Residue replacements in a minibinder against ribosomal protein uL22

Our target is the large ribosomal subunit protein uL22 from Fusobacterium nucleatum subsp. nucleatum.

Target sequence: MEAKAITRFVRLSPRKARLVADLVRGKSALEALDILEFTNKKAARVIKKTLSSAIANATNNFKMDEDKLVVSTIMVNQGPVLKRVMPRAMGRADIIRKPTAHITVAVSDEQ

Starting minibinder sequence: MKEFLRLLDELEEELKTKPLTVEEIREIVRLVKAQSRAYEDTGLFDDDVLDIMESQLEQAEKETNLERIRFFARVFVEHAKNIASQ

Predicted structure:
Amino acid sequence: MEAKAITRFVRLSPRKARLVADLVRGKSALEALDILEFTNKKAARVIKKTLSSAIANATNNFKMDEDKLVVSTIMVNQGPVLKRVMPRAMGRADIIRKPTAHITVAVSDEQ
Amino acid sequence: MKEFLRLLDELEEELKTKPLTVEEIREIVRLVKAQSRAYEDTGLFDDDVLDIMESQLEQAEKETNLERIRFFARVFVEHAKNIASQ
């Protein structure tokens, strides 16, 4: 049995988010929360919030025991790349690309 | 890199079995971070990986609870092992 949460359109590099996601994949959910608190990066804060939502879904909606939950799935998918135009002197403009990501966290109580 | 993996295995075992102080555990985390930087030119411990490791080292420097810092150090060493094994 599995419960999940998704955070979409996060202003994060998918690669950097995946590096943090790799830290917690397969860990117990409570250990994963501690690992993410231990990592002072924006990606860790977003993943922790998403994980907290998945845990709440598991306990509130499916009555799962939070002590038995593991991070069964964590995915970082690329979202739209946001473009910003930065005016420069001499009639030129820079295009600044801001990556976004969609983060999915699922927890499972299967033994 | 094999020598680094052997060091990481030994440190992981020490973190599991020895009665280490908070400061001794911080020294382990510092050593692993410094050794990981020595392998930056291999492409495995690149700037993004080292930046994450630095953020974790900074948190370990602030942590004063023995059980929590031991847990953090074990995670830190495990992460370095996973990278070094690629």
């Amino acid at each position: 049995m599995e419960a999940k949460a998704i955070t979409r359109f996060v202003r994060l590099s998918p690669r950097k988010a995946r590096l943090v996601a790799d830290l917690v994949r397969g860990k117990s959910a409570l250990e994963a929360l501690d690992i993410l608190e231990f990592t002072n990066k924006k990606a860790a804060r977003v993943i922790k919030k998403t994980l907290s939502s998945a845990i709440a879904n598991a306990t509130n909606n499916f009555k799962m025991d939070e002590d038995k939950l593991v991070v069964s799935t964590i995915m970082v998918n690329q979202g739209p790349v946001l473009k910003r135009v930065m005016p420069r002197a001499m009639g030129r403009a820079d295009i600044i690309r801001k990556p976004t990501a969609h983060i999915t966290v699922a927890v499972s109580d299967e033994q | 890199m094999k020598e680094f993996l052997r060091l990481l295995d030994e440190l992981e075992e020490e973190l599991k079995t020895k009665p280490l102080t908070v400061e001794e555990i911080r020294e382990i985390v510092r050593l692993v971070k410094a050794q990981s930087r020595a392998y930056e030119d291999t492409g495995l411990f690149d700037d993004d990986v080292l930046d994450i490791m630095e953020s974790q080292l900074e948190q370990a420097e602030k942590e004063t609870n023995l059980e929590r810092i031991r847990f953090f150090a074990r995670v830190f060493v495990e992460h370095a092992k996973n990278i070094a094994s690629q």

The structures and effects we discuss are computed rather than measured: each complex is predicted, then scored where the two proteins meet.

We begin with F71D, in helix 4 of the binder, where the phenylalanine rests against the target's E31 and I35. The calculation strongly disfavors this variant relative to the starting design, which remains the incumbent, our best design so far. The binder cannot be placed with confidence, so we have no new contacts to inspect. A likely explanation is that aspartate removes a nonpolar surface and brings a negative charge close to the target's acidic E31 and D34.

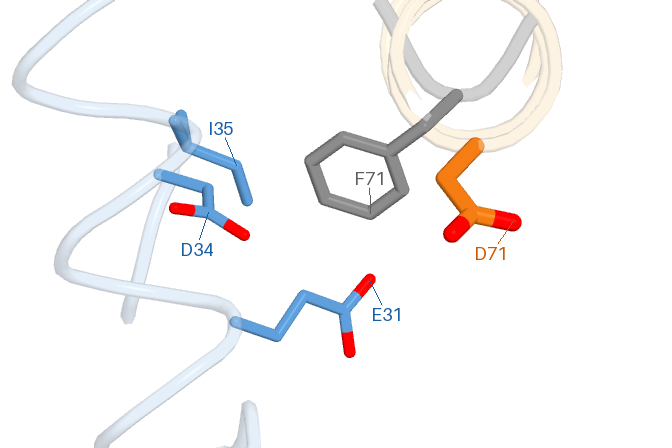
F71D is shown with the old side chain in gray, the new one in orange, and target residues E31, D34 and I35 in blue. Here and below, any dashes link polar atoms that lie close in one sampled model; the text goes by what most predictions agree on, which may be fewer bonds.

Now consider F71L, which puts leucine in place of that same ring against target E31 and I35. By the score it is about level with the incumbent, and we keep phenylalanine. Leucine touches only E31, while contacts shift elsewhere: binder E63 and R68 reach target F38, for example, and binder Q56 leaves it. An aromatic ring appears to be dispensable at position 71.

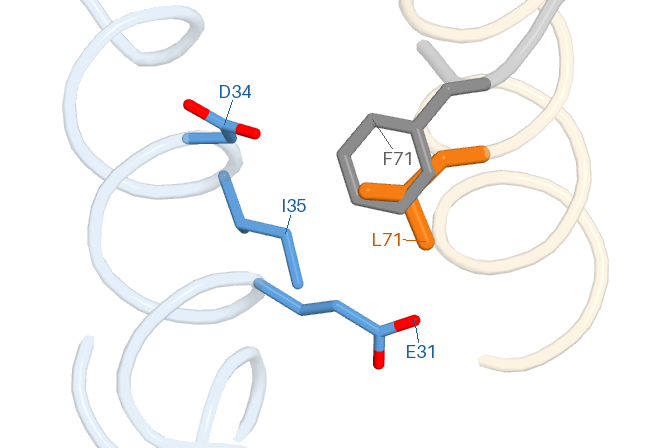
F71L is shown beside target residues E31, D34 and I35.

In helix 3, binder I52 lies against target L19, and I52V shortens it by one carbon. This variant is inferior by the score, and its position on the target is uncertain. Both side chains are branched and hydrophobic, so the trouble may be reach, with valine too short to fill the space beside L19.

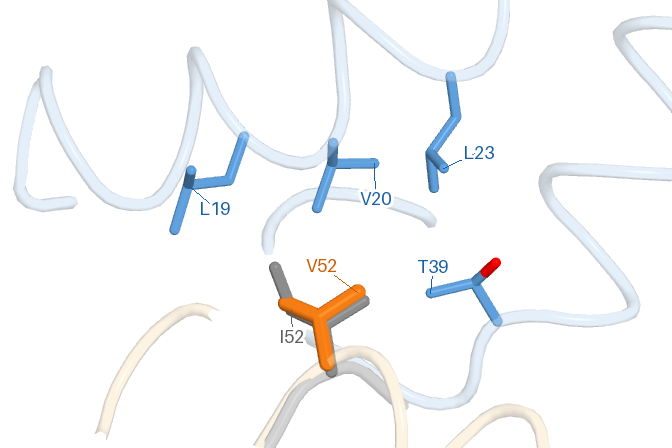
I52V appears with target residues L19, V20, L23 and T39.

With F71N, the ring that touches target E31 and I35 gives way to a small, neutral amide. The calculation disfavors the replacement and yields no reliable arrangement of the complex. The penalty is milder than with aspartate, which suggests that a short polar side chain is costly in itself and that negative charge adds to the cost.

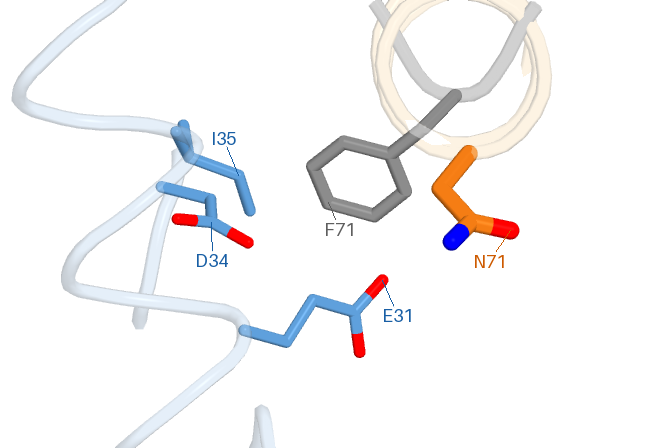
Target residues E31, D34 and I35 are drawn around F71N.

Binder R68, also in helix 4, forms a salt bridge with target D34, and R68Y exchanges it for tyrosine. The result is far inferior to the incumbent by the score, with no dependable binding geometry. Tyrosine has neither the positive charge nor the flexibility of arginine, and either could matter along this acidic stretch of the target.

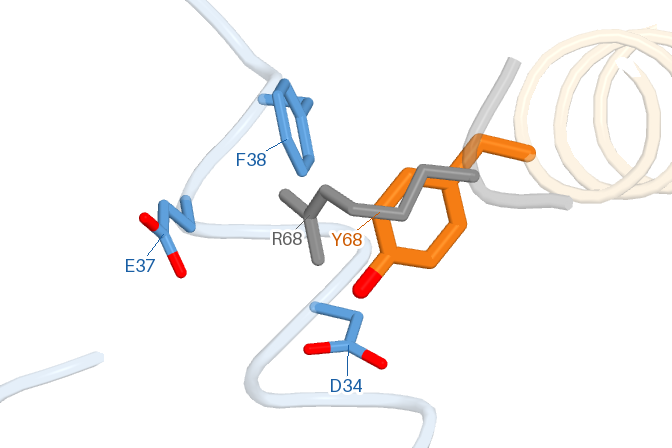
R68Y is shown with target residues D34, E37 and F38.

F76D changes a helix 4 phenylalanine that has no consistent contact with the target. It is disfavored by the calculation, and the prediction does not settle on a trustworthy complex. Interface contacts cannot explain this. Perhaps the ring supports the binder's own fold, where a charged side chain would be hard to accommodate.

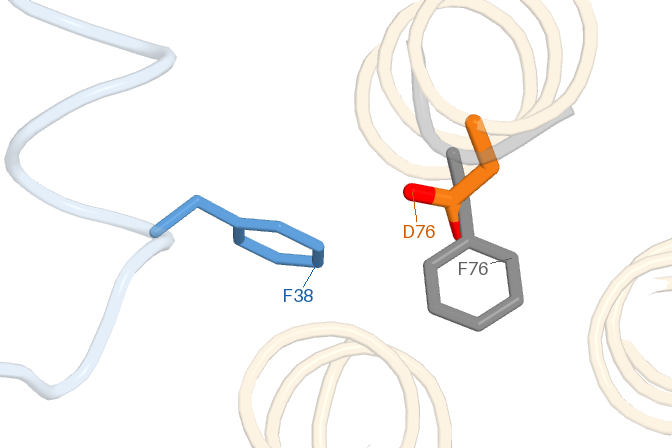
F76D is drawn together with target residue F38.

Back in helix 3, binder Q59 leans on target F38, and Q59Y gives that position an aromatic ring. The score is essentially unchanged, so the incumbent stays. Tyrosine still meets F38, and it both touches and hydrogen bonds to target E37. Those gains may be offset elsewhere, since binder Q56 loses target F38 and binder F71 loses target I35.

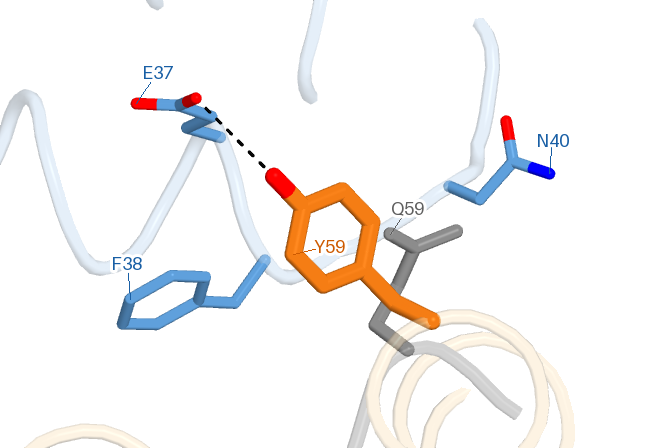
Q59Y appears alongside target residues E37, F38 and N40.

F71K puts a long, positively charged side chain where the binder's phenylalanine meets target E31 and I35. The calculation has no clear preference, and we again retain phenylalanine. Lysine trades the original packing for a salt bridge with target D34. Taking these variants together, position 71 seems to accept either nonpolar bulk or a charge that complements the nearby acids, and aspartate and asparagine offer neither.

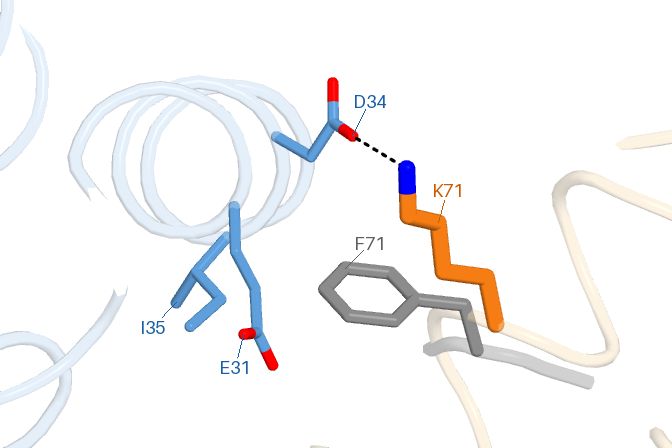
F71K is shown with target residues E31, D34 and I35.

Next door, binder F72 sits against target D34 and F38, and F72Y adds a hydroxyl to its ring. This variant is slightly superior by the score and becomes the incumbent. Tyrosine keeps the contact with F38 but no longer touches D34, and binder S55 loses target N40. The contacts offer no clear reason for this small gain.

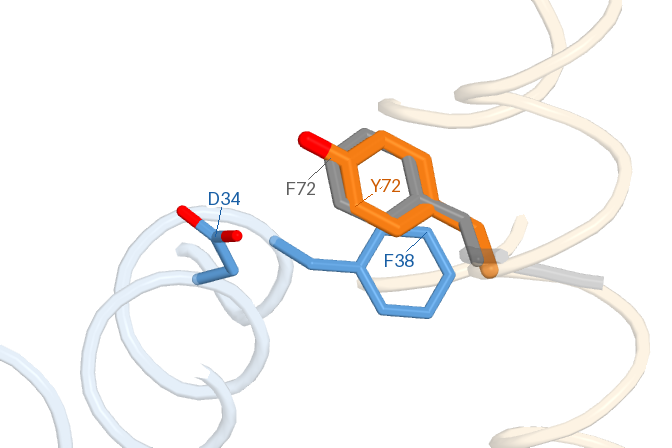
Target residues D34 and F38 are drawn beside F72Y.

On that background we have Q56M, in helix 3, where the glutamine touches target F38 and T39 and hydrogen bonds to T39. The calculation slightly disfavors it, so glutamine stays. Methionine lies against target L23 and F38, but the bond to T39 is gone. The new hydrophobic contact may not quite repay the loss of that polar interaction.

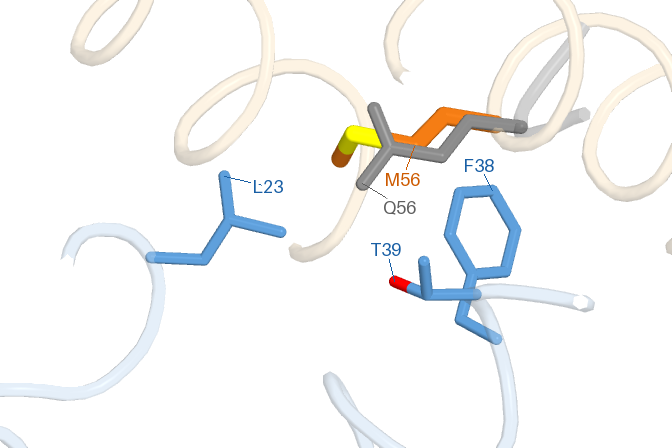
Q56M appears with target residues L23, F38 and T39.

Its neighbor in the binder, S55, touches target K41, and S55Q lengthens the side chain while keeping it polar. By the score this variant is far inferior, and we get no convincing placement of the binder. One reading is that helix 3 passes so close to this target loop that glutamine has too little room.

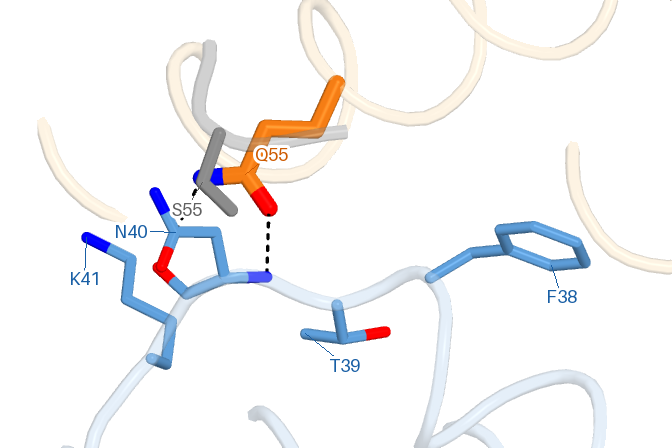
S55Q is shown with target residues F38, T39, N40 and K41.

Further along helix 4, binder H79 contacts target L23, and H79W replaces its ring with the larger indole. The calculation strongly favors this variant, and it takes over as the incumbent, carrying Y72 with it. Tryptophan spreads across target L19, D22 and L23 and hydrogen bonds to the backbone of L19. Elsewhere, binder S55 gains a hydrogen bond to the backbone of target N40, while binder R68 and Y72 both engage target D34. The indole probably suits this site because it covers a broad, partly hydrophobic patch while offering its NH to a backbone carbonyl.

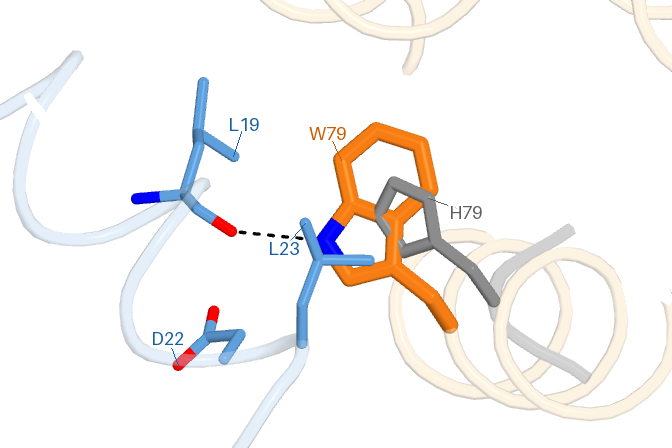
H79W is drawn with target residues L19, D22 and L23.

With W79 in place, Y72F removes the hydroxyl from a binder tyrosine that now hydrogen bonds to target D34 and rests on D34 and F38. This return to phenylalanine is superior by the score, and we carry it forward. The ring gives up the hydrogen bond, keeps both packing partners and adds target I35. That nonpolar contact may be worth more than a bond that competes with water. Since tyrosine has a slight edge when the binder carries H79, the preference at position 72 seems to depend on its surroundings.

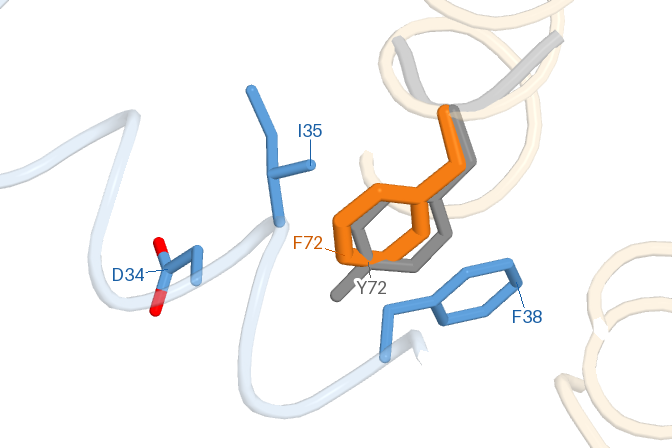
Y72F appears beside target residues D34, I35 and F38.

Binder S55 now hydrogen bonds to the backbone of target N40 as well as touching K41, and S55L makes it a leucine. The replacement is heavily disfavored by the calculation. Leucine touches both target residues, but its side chain cannot make the hydrogen bond, and binder W79 loses its packing against target L19. As with glutamine, extra bulk may be the problem, here apparently disturbing another part of the interface.

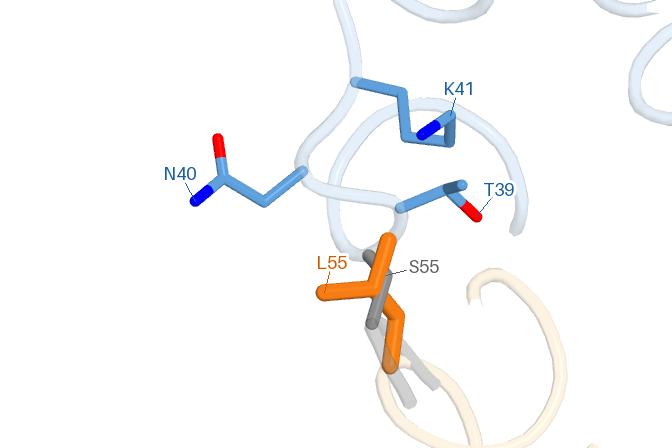
S55L is shown with target residues T39, N40 and K41.

A turn earlier in helix 3, binder D51 forms a salt bridge with target K41, and D51E extends the acid by one carbon. The two designs are about equal by the score, and aspartate remains. Glutamate keeps the bridge to K41, lies against that lysine and adds a bridge to target K16. Salt bridges to flexible surface lysines often contribute little, which may be why the extra one goes unrewarded.

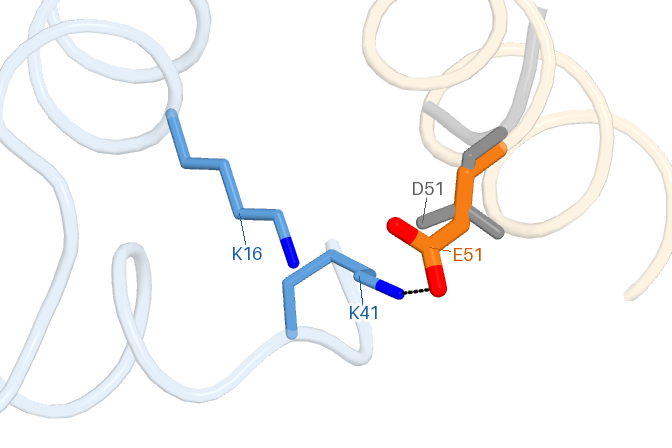
Target residues K16 and K41 are drawn with D51E.

D51W exchanges the same aspartate, the partner of target K41, for a large neutral ring. This variant is inferior to the incumbent by the score. Tryptophan lies against target K16 and K41 but forms no salt bridge. Since either acid is tolerated, negative charge is probably what suits a position between these lysines.

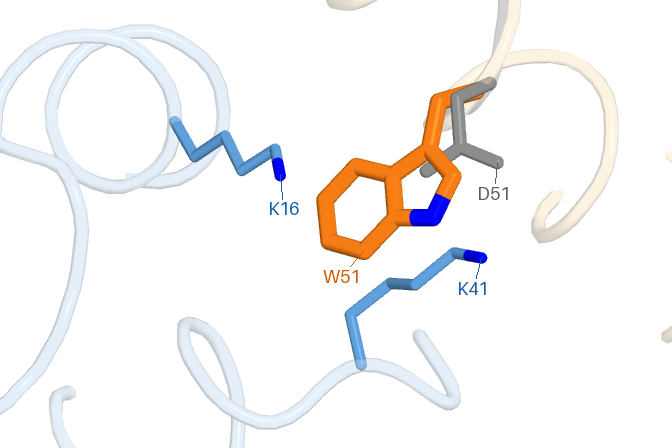
D51W appears with target residues K16 and K41.

Q59M puts methionine in place of the helix 3 glutamine that touches target F38. The calculation neither favors nor disfavors it, and the incumbent stands. Methionine makes the same contact with F38. Glutamine, tyrosine and methionine all reach that ring, which suggests that the exact chemistry at position 59 matters little.

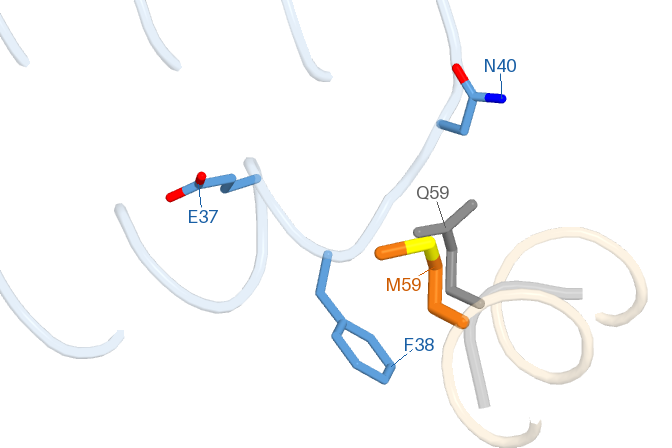
Q59M is shown beside target residues E37, F38 and N40.

Our best design overall is therefore the starting sequence with H79W alone, since position 72 has returned to phenylalanine. It is far superior to the start by the score, and its interface is predicted with confidence.

Final minibinder sequence: MKEFLRLLDELEEELKTKPLTVEEIREIVRLVKAQSRAYEDTGLFDDDVLDIMESQLEQAEKETNLERIRFFARVFVEWAKNIASQ

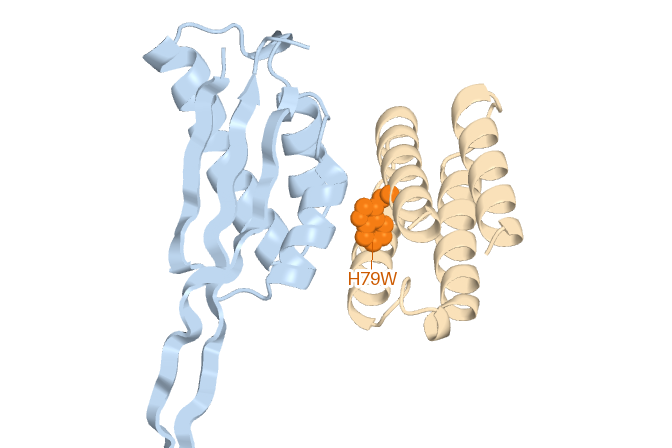
The whole final complex is shown with the target in pale blue, the binder in pale orange, and the side chain changed by H79W as orange spheres.

So what does this target want from a binder? The predictions favor a hydrophobic center supplied by helices 3 and 4. Above all, they favor tryptophan at binder position 79, covering target L19, D22 and L23 and bonding to the backbone of L19. Alongside it they prefer phenylalanine at 72, against target D34, I35 and F38, and they favor isoleucine over valine at 52, against target L19.

Around that center, the favored binder has a small serine at 55 and, by a slight margin, glutamine at 56, both hydrogen bonding to the target loop at T39 and N40. It has an acid at 51 facing target K41, and it keeps arginine at 68, although that residue's salt bridge to target D34 comes and goes between models. Binder D46 and D48 pair with target R15, and binder E78 with target K27, but no variant tests them.

There is some freedom at binder position 59, and at 71, where phenylalanine, leucine and lysine fare alike. The predictions argue against short polar or acidic side chains at 71, bulk at 55, tryptophan at 51, tyrosine at 68, and aspartate in place of F76, even though that binder ring makes no steady contact with the target.